Side-chain swaps in a minibinder against a plasmid stabilization protein

The target is a plasmid stabilization protein from Flavobacterium.

Target sequence: MKTVWTRFAVENLKNIYIYFLEIAGPAVASKIRNGIVAESKKISKQPLSGQIQESLLSLRQEHRYIIKGHYKVIYRIINEEVVITDVFDTRQHPSKMNDDNRKL

Starting binder sequence: METEEERLKRKADAIFTKIAPEQMDVLDKFEEGESAEVIEAMMEAIYKKHEAAIKKVKDKKLKALLLKDLEELYDFFEETFEALKKYKKKKQ

Structure prediction before any mutation:
């Protein structure tokens, strides 16, 4: 199944990279970013295996997630494509997943 | 249910998945010691390659979305590249 990243998800991944670059250097930042990307590639092999994201059910959109370290990789299946819609830091309050500032 | 506008945006956003690995490879070369001038030339080549491909797209709405997404992806690269350059200056 083909995987597509939204602009919002790519921007969040970039921001994660820059954050860890600033606090821990490029080796750590690259490891974290590459780990998230690698984990997201597993979704295309078993797209229904991700857990349903309950805090997004009110949108009547079936969002699912997988976890890599402190991050949820949040996705939907649209027309037989995996669409990665967010990379969310699980240390944030779950209500921030619906924050207007994080949605496009 | 996905609107036509949402469908076109999803199709245009596929460019992020295609180009992002190429940009990450270039940034890795900078981390390994390649000069900023060479990194800039590599990114320009990637940008021009994809821009040329997008200009061949016949659907005007999709082409416009792809060009916008390409520009935004280049901006993300520049932001990251500037952060890396700043980091290296602090280590000198």
């Amino acid at each position: 199944m083909k995987t597509v990243w939204t602009r919002f998800a790519v921007e969040n991944l970039k921001n994660i990279y820059i954050y860890f670059l600033e606090i821990a250097g490029p080796a750590v930042a690259s490891k974290i970013r590459n780990g998230i990307v690698a984990e997201s590639k597993k979704i295309s092999k078993q797209p229904l295996s991700g857990q349903i994201q309950e805090s997004l059910l009110s949108l009547r959109q079936e969002h699912r997630y997988i976890i890599k370290g402190h991050y949820k990789v949040i996705y939907r299946i649209i027309n037989e494509e995996v669409v990665i819609t967010d990379v969310f830091d699980t240390r944030q309050h779950p209500s921030k997943m619906n924050d207007d500032n994080r949605k496009l | 249910m996905e609107t036509e506008e949402e469908r076109l945006k999803r199709k245009a956003d596929a460019i992020f998945t295609k180009i992002a690995p190429e940009q990450m490879d270039v940034l890795d070369k900078f981390e390994e010691g390649e000069s900023a001038e060479v990194i800039e030339a590599m990114m320009e080549a990637i940008y021009k390659k994809h821009e040329a491909a997008i200009k061949k797209v016949k659907d005007k709405k999709l082409k416009a979305l792809l060009l916008k997404d390409l520009e935004e992806l280049y901006d993300f690269f520049e932001e990251t590249f500037e952060a890396l350059k700043k980091y290296k200056k602090k280590k000198q």

Every structure and binding outcome described here is predicted by computation, not measured.

1. The binder bearing D28E and L84E is predicted to stick to the target far worse than the starting design, which remains the template, the best design so far. On binder helix 3, position 84 trades a nonpolar contact with target L21 for a hydrogen bond to target Y17 and a salt bridge to target R33. On helix 1, the acid at 28 switches from target R33 to K41. The whole binder shifts, and its E2 and R10 lose their links to target N79, I78 and E81.

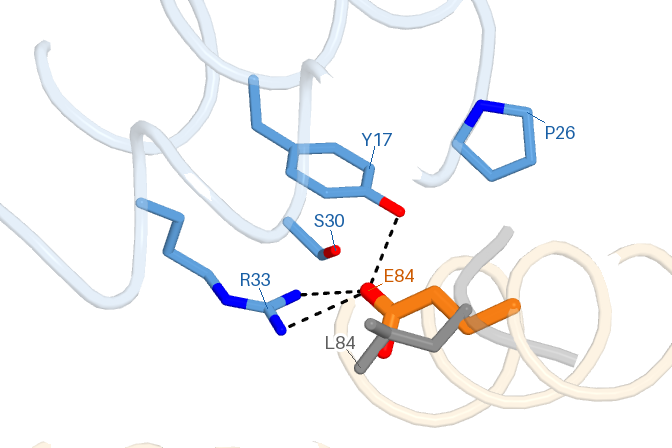
L84E near target Y17, P26, S30 and R33, with the old binder laid onto the new pose, the old side chain gray, the new one orange and target residues blue. These views use one predicted model apiece and draw its polar contacts as dashes; the text goes by what most predictions agree on, which may be fewer bonds.

2. The predicted affinity conferred by A14M, L73Y and T80Y trails that of the template by a wide margin. Binder M14 reaches target V4, and Y80 adds target K14 to an existing contact with Y17. However, binder Y73 finds no steady partner and E79 loses target I18. The larger side chains may crowd the fit despite their new contacts.

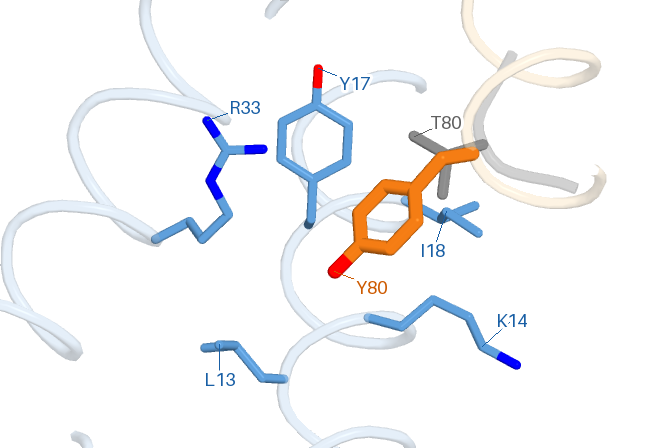
T80Y among target L13, K14, Y17, I18 and R33.

3. For E31F, E72G and T80W, the prediction flags a possible large loss of affinity. The swaps remove hydrogen bonds to target Y17 and S30 and a salt bridge to target R7, while adding bulk beside Y17. Glycine also tends to weaken a helix. The variant cannot be placed reliably on the target, so its new contacts are unknown.

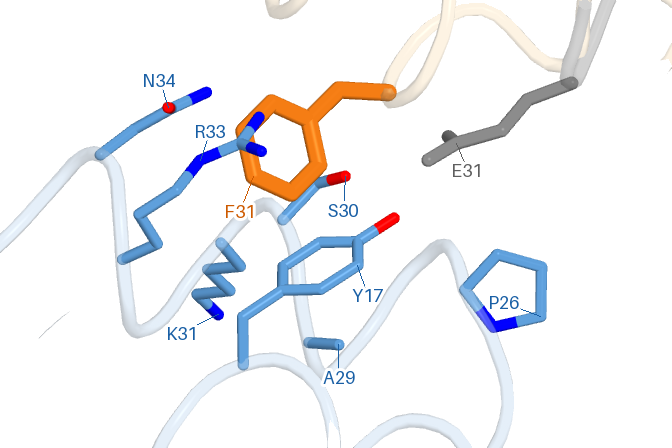
E31F laid onto the earlier pose, near target Y17, P26, S30 and R33.

4. If R10F, E31Y and E79Y go ahead, the template is expected to be much the better binder. In the template, R10 pairs with target E81, E79 pairs with target K14, and E31 hydrogen-bonds to target Y17 and S30. Uncharged rings cannot reproduce the two salt bridges, which may be why no dependable binding arrangement emerges.

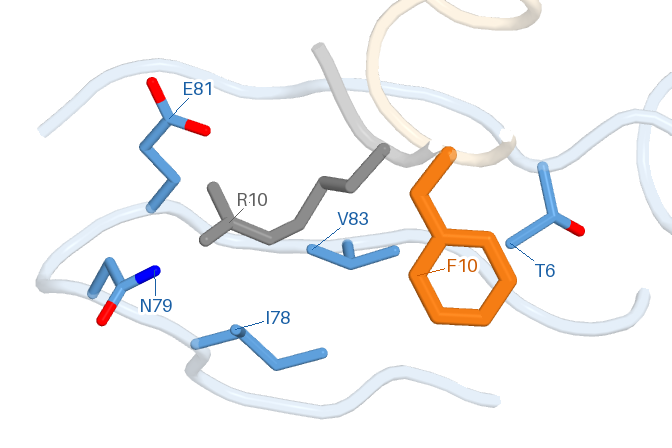
R10F with target T6, I78, N79, E81 and V83.

5. The binder bearing D13L, D69N and K90R is modelled as sticking better than the template. Binder D13 touches only target T6, whereas L13 lies against both V4 and T6, and nearby binder F16 now reaches T6 too. Leucine plausibly suits these carbon-rich side chains better than a carboxylate does. Positions 69 and 90 have no steady target contact before or after, though their contribution cannot be separated out. All three swaps enter the template.

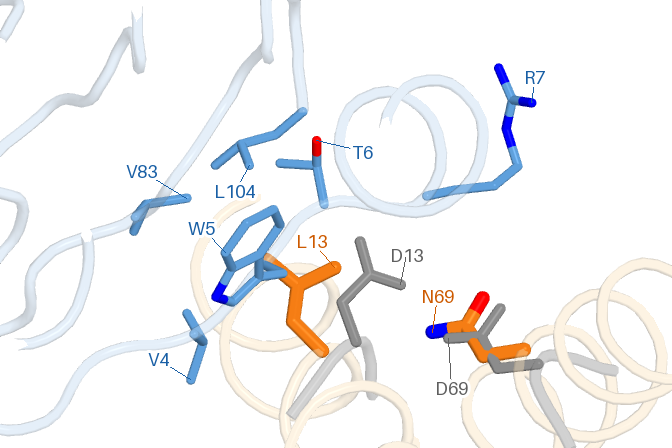
D13L and D69N with target V4, W5, T6 and R7.

6. The computed affinity conferred by L65F and F76I roughly equals that of the template. Binder I76 loses the ring's contact with target R7 but keeps V10, E11 and K14, while position 65 stays out of the interface. A branched nonpolar side chain seems an adequate substitute at 76. Neither swap is kept.

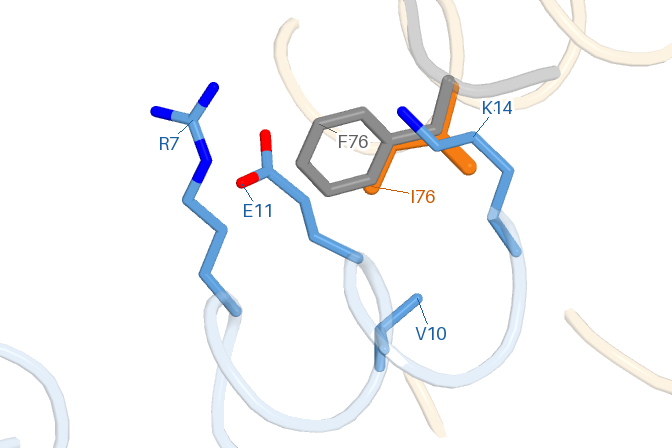
F76I beside target R7, V10, E11 and K14.

7. For T17L, M24Y and Y87I, the forecast is a possible steep drop in affinity. In the template, T17 skims the target strand from T3 to W5, M24 rests on target R33, and Y87 covers target L21, G25 and P26. The variant yields no trustworthy complex, so the loss cannot be traced to any one site.

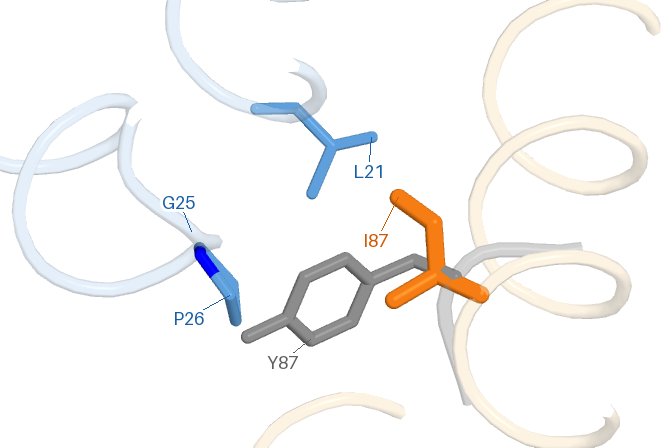
Y87I laid onto the earlier pose, by target L21, G25 and P26.

8. If F76L, E79D and Y87S are made, the template is predicted to remain the better binder by far. Of target R7, V10, E11 and K14, position 76 retains only E11. The shorter acid at 79 loses target I18 and the salt bridge to K14, and binder S87 merely grazes target L21 and E22. Helix 3 appears to need side chains large enough to reach the target helix.

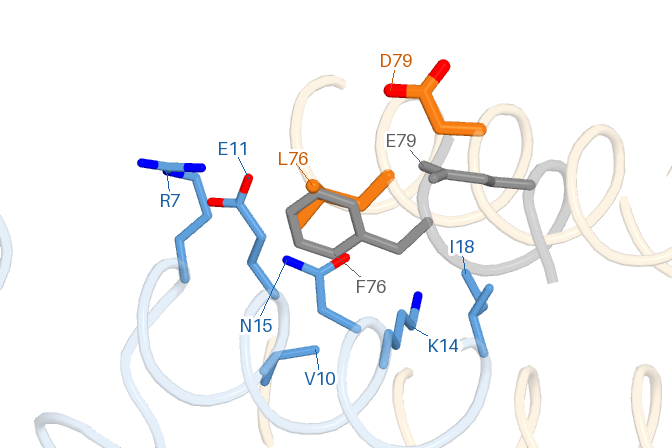
F76L and E79D facing target R7, V10, E11, K14 and I18.

9. The binder bearing K9M, E72D and E79W is expected to stick far worse than the template. Binder M9 settles against target L104, and D72 forms a salt bridge with target R7. Binder W79 still touches target K14, but gives up the charge pairing and the contact with I18. That loss may outweigh the gains, although the trial does not isolate it.

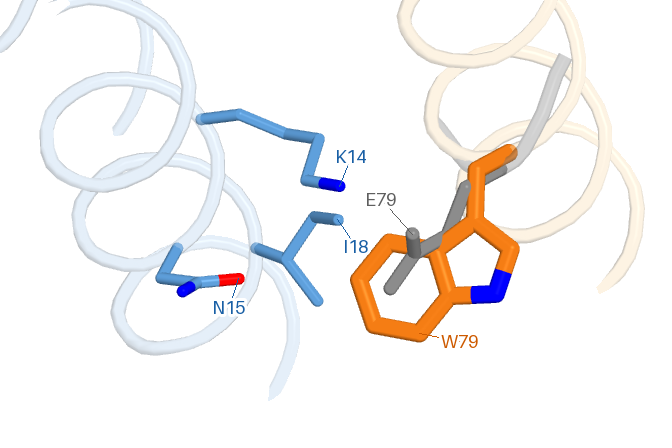
E79W near target K14, N15 and I18.

10. The modelled affinity conferred by R10I, L13Y and A83S is about level with that of the template. Binder I10 keeps target I78 and V83 and adds L104, but cannot pair with E81. Binder Y13 spreads onto target W5 and L104, while S83 draws back from target I18. Gains and losses may cancel, and the template stands.

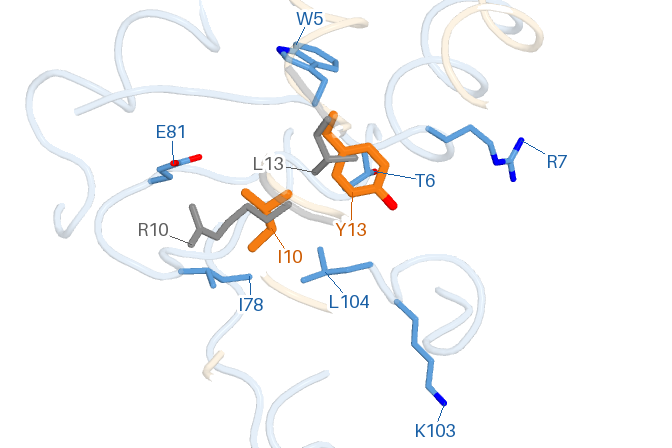
L13Y and R10I with target W5, T6, I78, E81 and L104.

11. On K9F, A14R and F16L, the calculation signals a possible major loss of affinity. Binder K9 and A14 only brush the target, whereas F16 sits against target T6, R7 and V10. Removing that ring is a plausible cause, as is added bulk at the other two sites, but the variant's placement is too uncertain to tell.

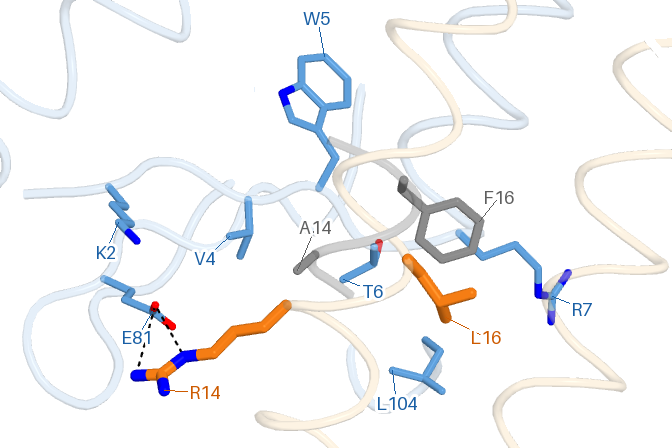
F16L and A14R near target K2, V4, W5, T6 and R7.

12. If F16L, T17A and M24G go ahead, the template is computed to be a far better binder than the variant. Binder L16 touches target W5 and T6, leaving R7 and V10. Binder A17 gains target V4, but G24 all but loses target R33, and binder R10 leaves target V83. The smaller side chains probably fill the interface less well, and glycine may loosen helix 1.

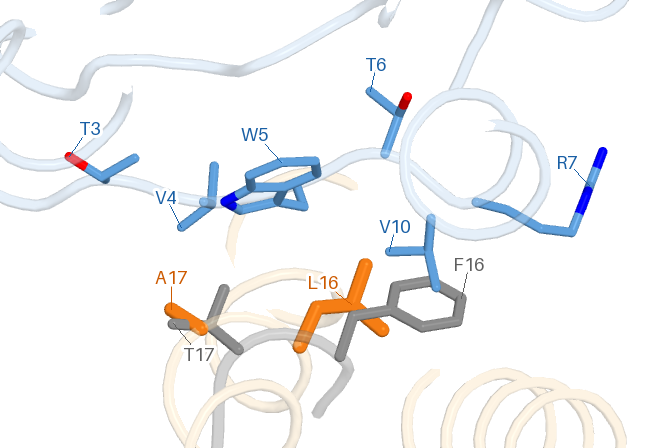
F16L and T17A along target V4, W5, T6, R7 and V10.

13. The binder bearing E31D and E72A is predicted to stick about as well as the template. Binder D31 keeps target P26 but loses the hydrogen bonds to Y17 and S30, while A72 still touches target R7. Those hydrogen bonds and the charge at 72 therefore look dispensable. The template is unchanged.

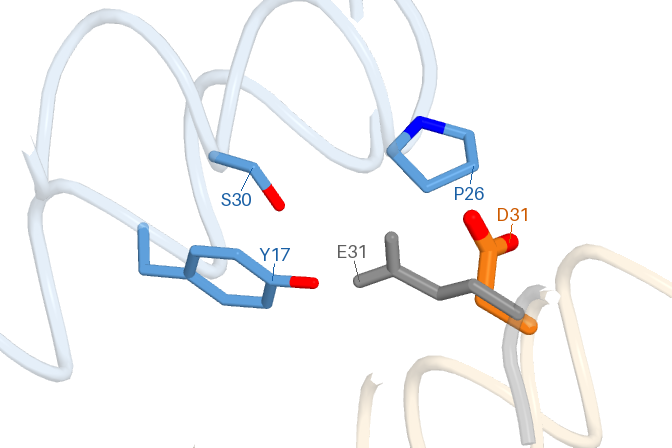
E31D beside target Y17, P26 and S30.

14. The predicted affinity conferred by K9E, E31A and T80I exceeds that of the template. Where binder T80 meets only target Y17, I80 meets K14, Y17 and I18. Isoleucine plausibly suits this patch, since even lysine offers a nonpolar stalk. Binder A31 keeps target P26 without the old hydrogen bonds, and binder D28 picks up a bond to target S30. Binder E9 has no steady partner. The three swaps are carried forward together.

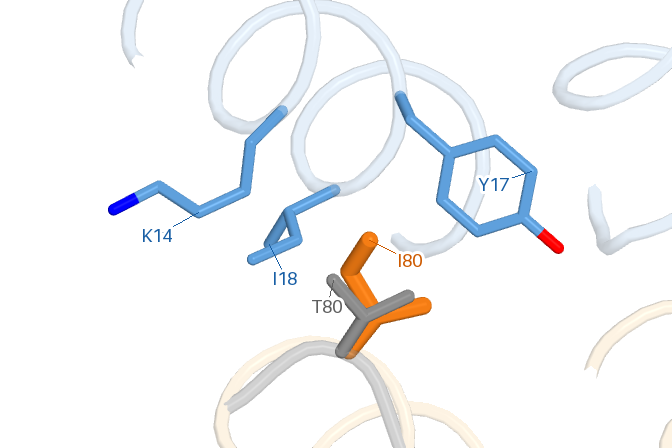
T80I against target K14, Y17 and I18.

15. For P21Y and E72V, the prediction flags a possible gain in affinity. Binder P21 makes no lasting contact, but Y21 hydrogen-bonds to target W5 and lies against V37 and K41. Replacing proline may also steady helix 1. Binder V72 gives up the salt bridge that E72 makes to target R7 in this template, and binder E9 now pairs with that arginine. The tyrosine is the likelier source of the gain, and both swaps join the template.

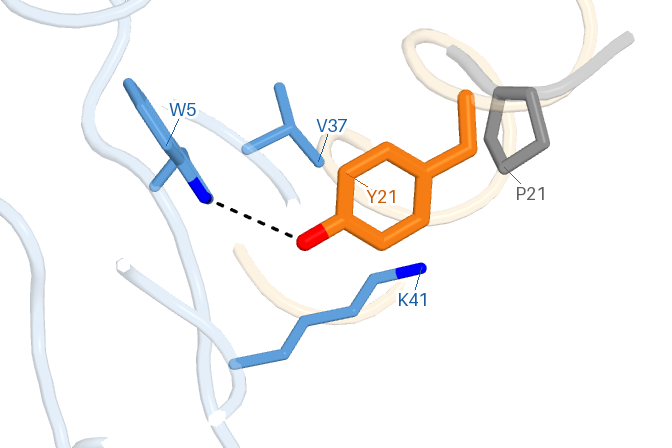
P21Y with target W5, V37 and K41.

16. If A14L, F16T and D28Y are made, the template is expected to outperform the variant by far. The swaps take away the ring lying on target R7 and V10, along with the acid that pairs with target R33 and hydrogen-bonds to S30 and N34. They also enlarge position 14 beside target K2 and V4. No reliable complex results, leaving the cause open.

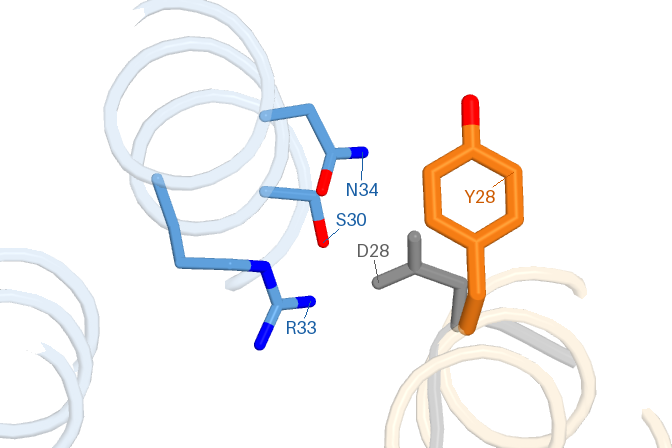
D28Y laid onto the earlier pose, near target S30, R33 and N34.

17. The binder bearing D28Y, N69W and F76D is modelled as sticking worse than the template. Binder Y28 hydrogen-bonds to target R33 and N34 but forfeits the salt bridge, and W69 loses a hydrogen bond to target R7. Binder D76 pairs with target K14 while abandoning V10 and E11. The new charge pair apparently does not repay these losses.

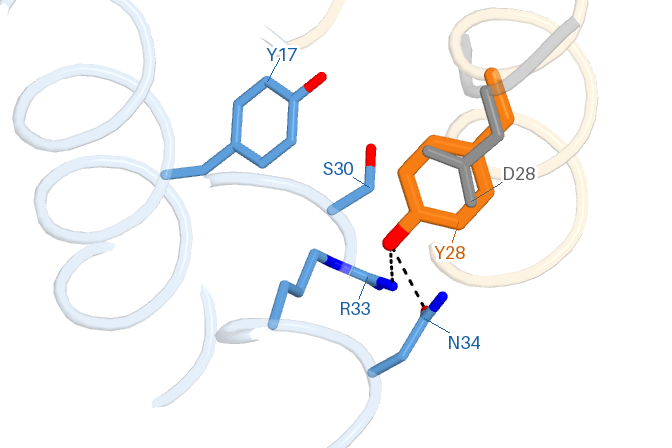
D28Y among target Y17, S30, R33 and N34.

18. The computed affinity conferred by F16P, T17V and A31G falls far behind that of the template. Binder P16 loses target R7 and V10. Binder V17 touches target V4 and W5 but lacks the hydroxyl to bond with the W5 backbone, and binder Y21 also loses its hydrogen bond to W5. Position 31 remains marginal. Proline and glycine may additionally destabilize helix 1.

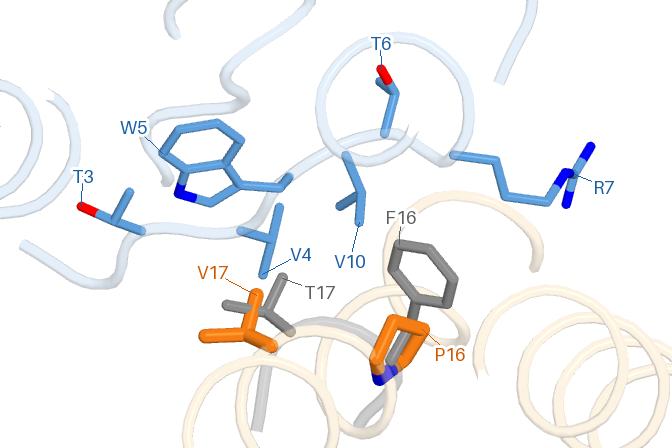
T17V and F16P along target V4, W5, T6, R7 and V10.

19. For F16D and L84R, the forecast is a possible loss of affinity. Binder D16 gains a salt bridge to target R7 but leaves V10, and binder E9 and N69 lose their own bonds to R7. Binder F76 also slips off V10, while R84 keeps target L21 but loses Y17. Charged side chains seem poor replacements at these largely nonpolar contacts.

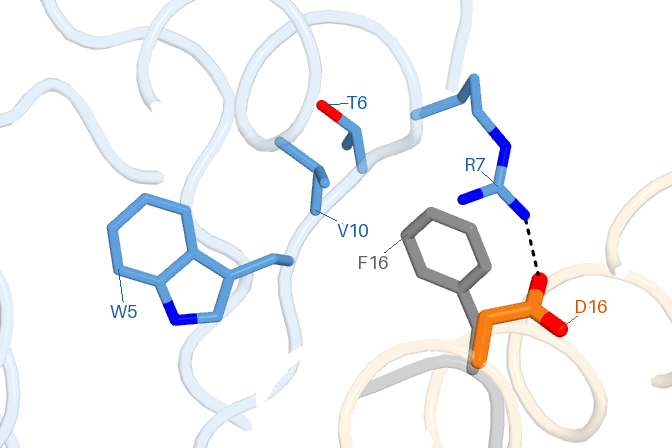
F16D near target W5, T6, R7 and V10.

The best design overall is the template from trial 15, which carries K9E, D13L, P21Y, E31A, D69N, E72V, T80I and K90R. It is predicted to bind far better than the starting design, and its interface is modelled with confidence.

Final binder sequence: METEEERLERKALAIFTKIAYEQMDVLDKFAEGESAEVIEAMMEAIYKKHEAAIKKVKDKKLKALLLKNLEVLYDFFEEIFEALKKYKKRKQ

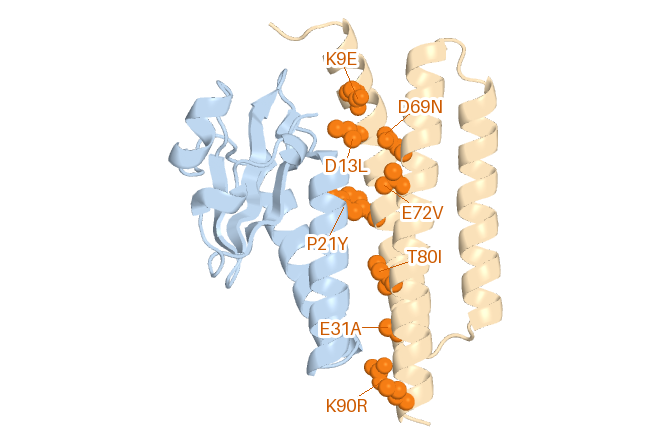
The final complex, with the target pale blue, the binder pale orange and side chains that differ from the start as orange spheres.

On binder helix 1, the predictions favor a sizeable hydrophobic side chain at 13 against target V4 and T6, phenylalanine at 16 over target R7 and V10, and tyrosine at 21 reaching target W5, V37 and K41. They also favor keeping T17 on the target W5 backbone, and M24 and D28 on target R33. On helix 3, they favor phenylalanine or isoleucine at 76, isoleucine at 80, leucine at 84 and tyrosine at 87, which together cover the target from V10 to P26, with E79 pairing with target K14. The glutamates originally at binder positions 31 and 72 appear expendable.

The predictions disfavor designs that put charges at binder positions 16, 76 or 84, shorten several contacting side chains together, introduce glycine or proline into the helices, or replace F16, D28 or E79. Because the swaps come in groups, each of these single-position preferences is an inference.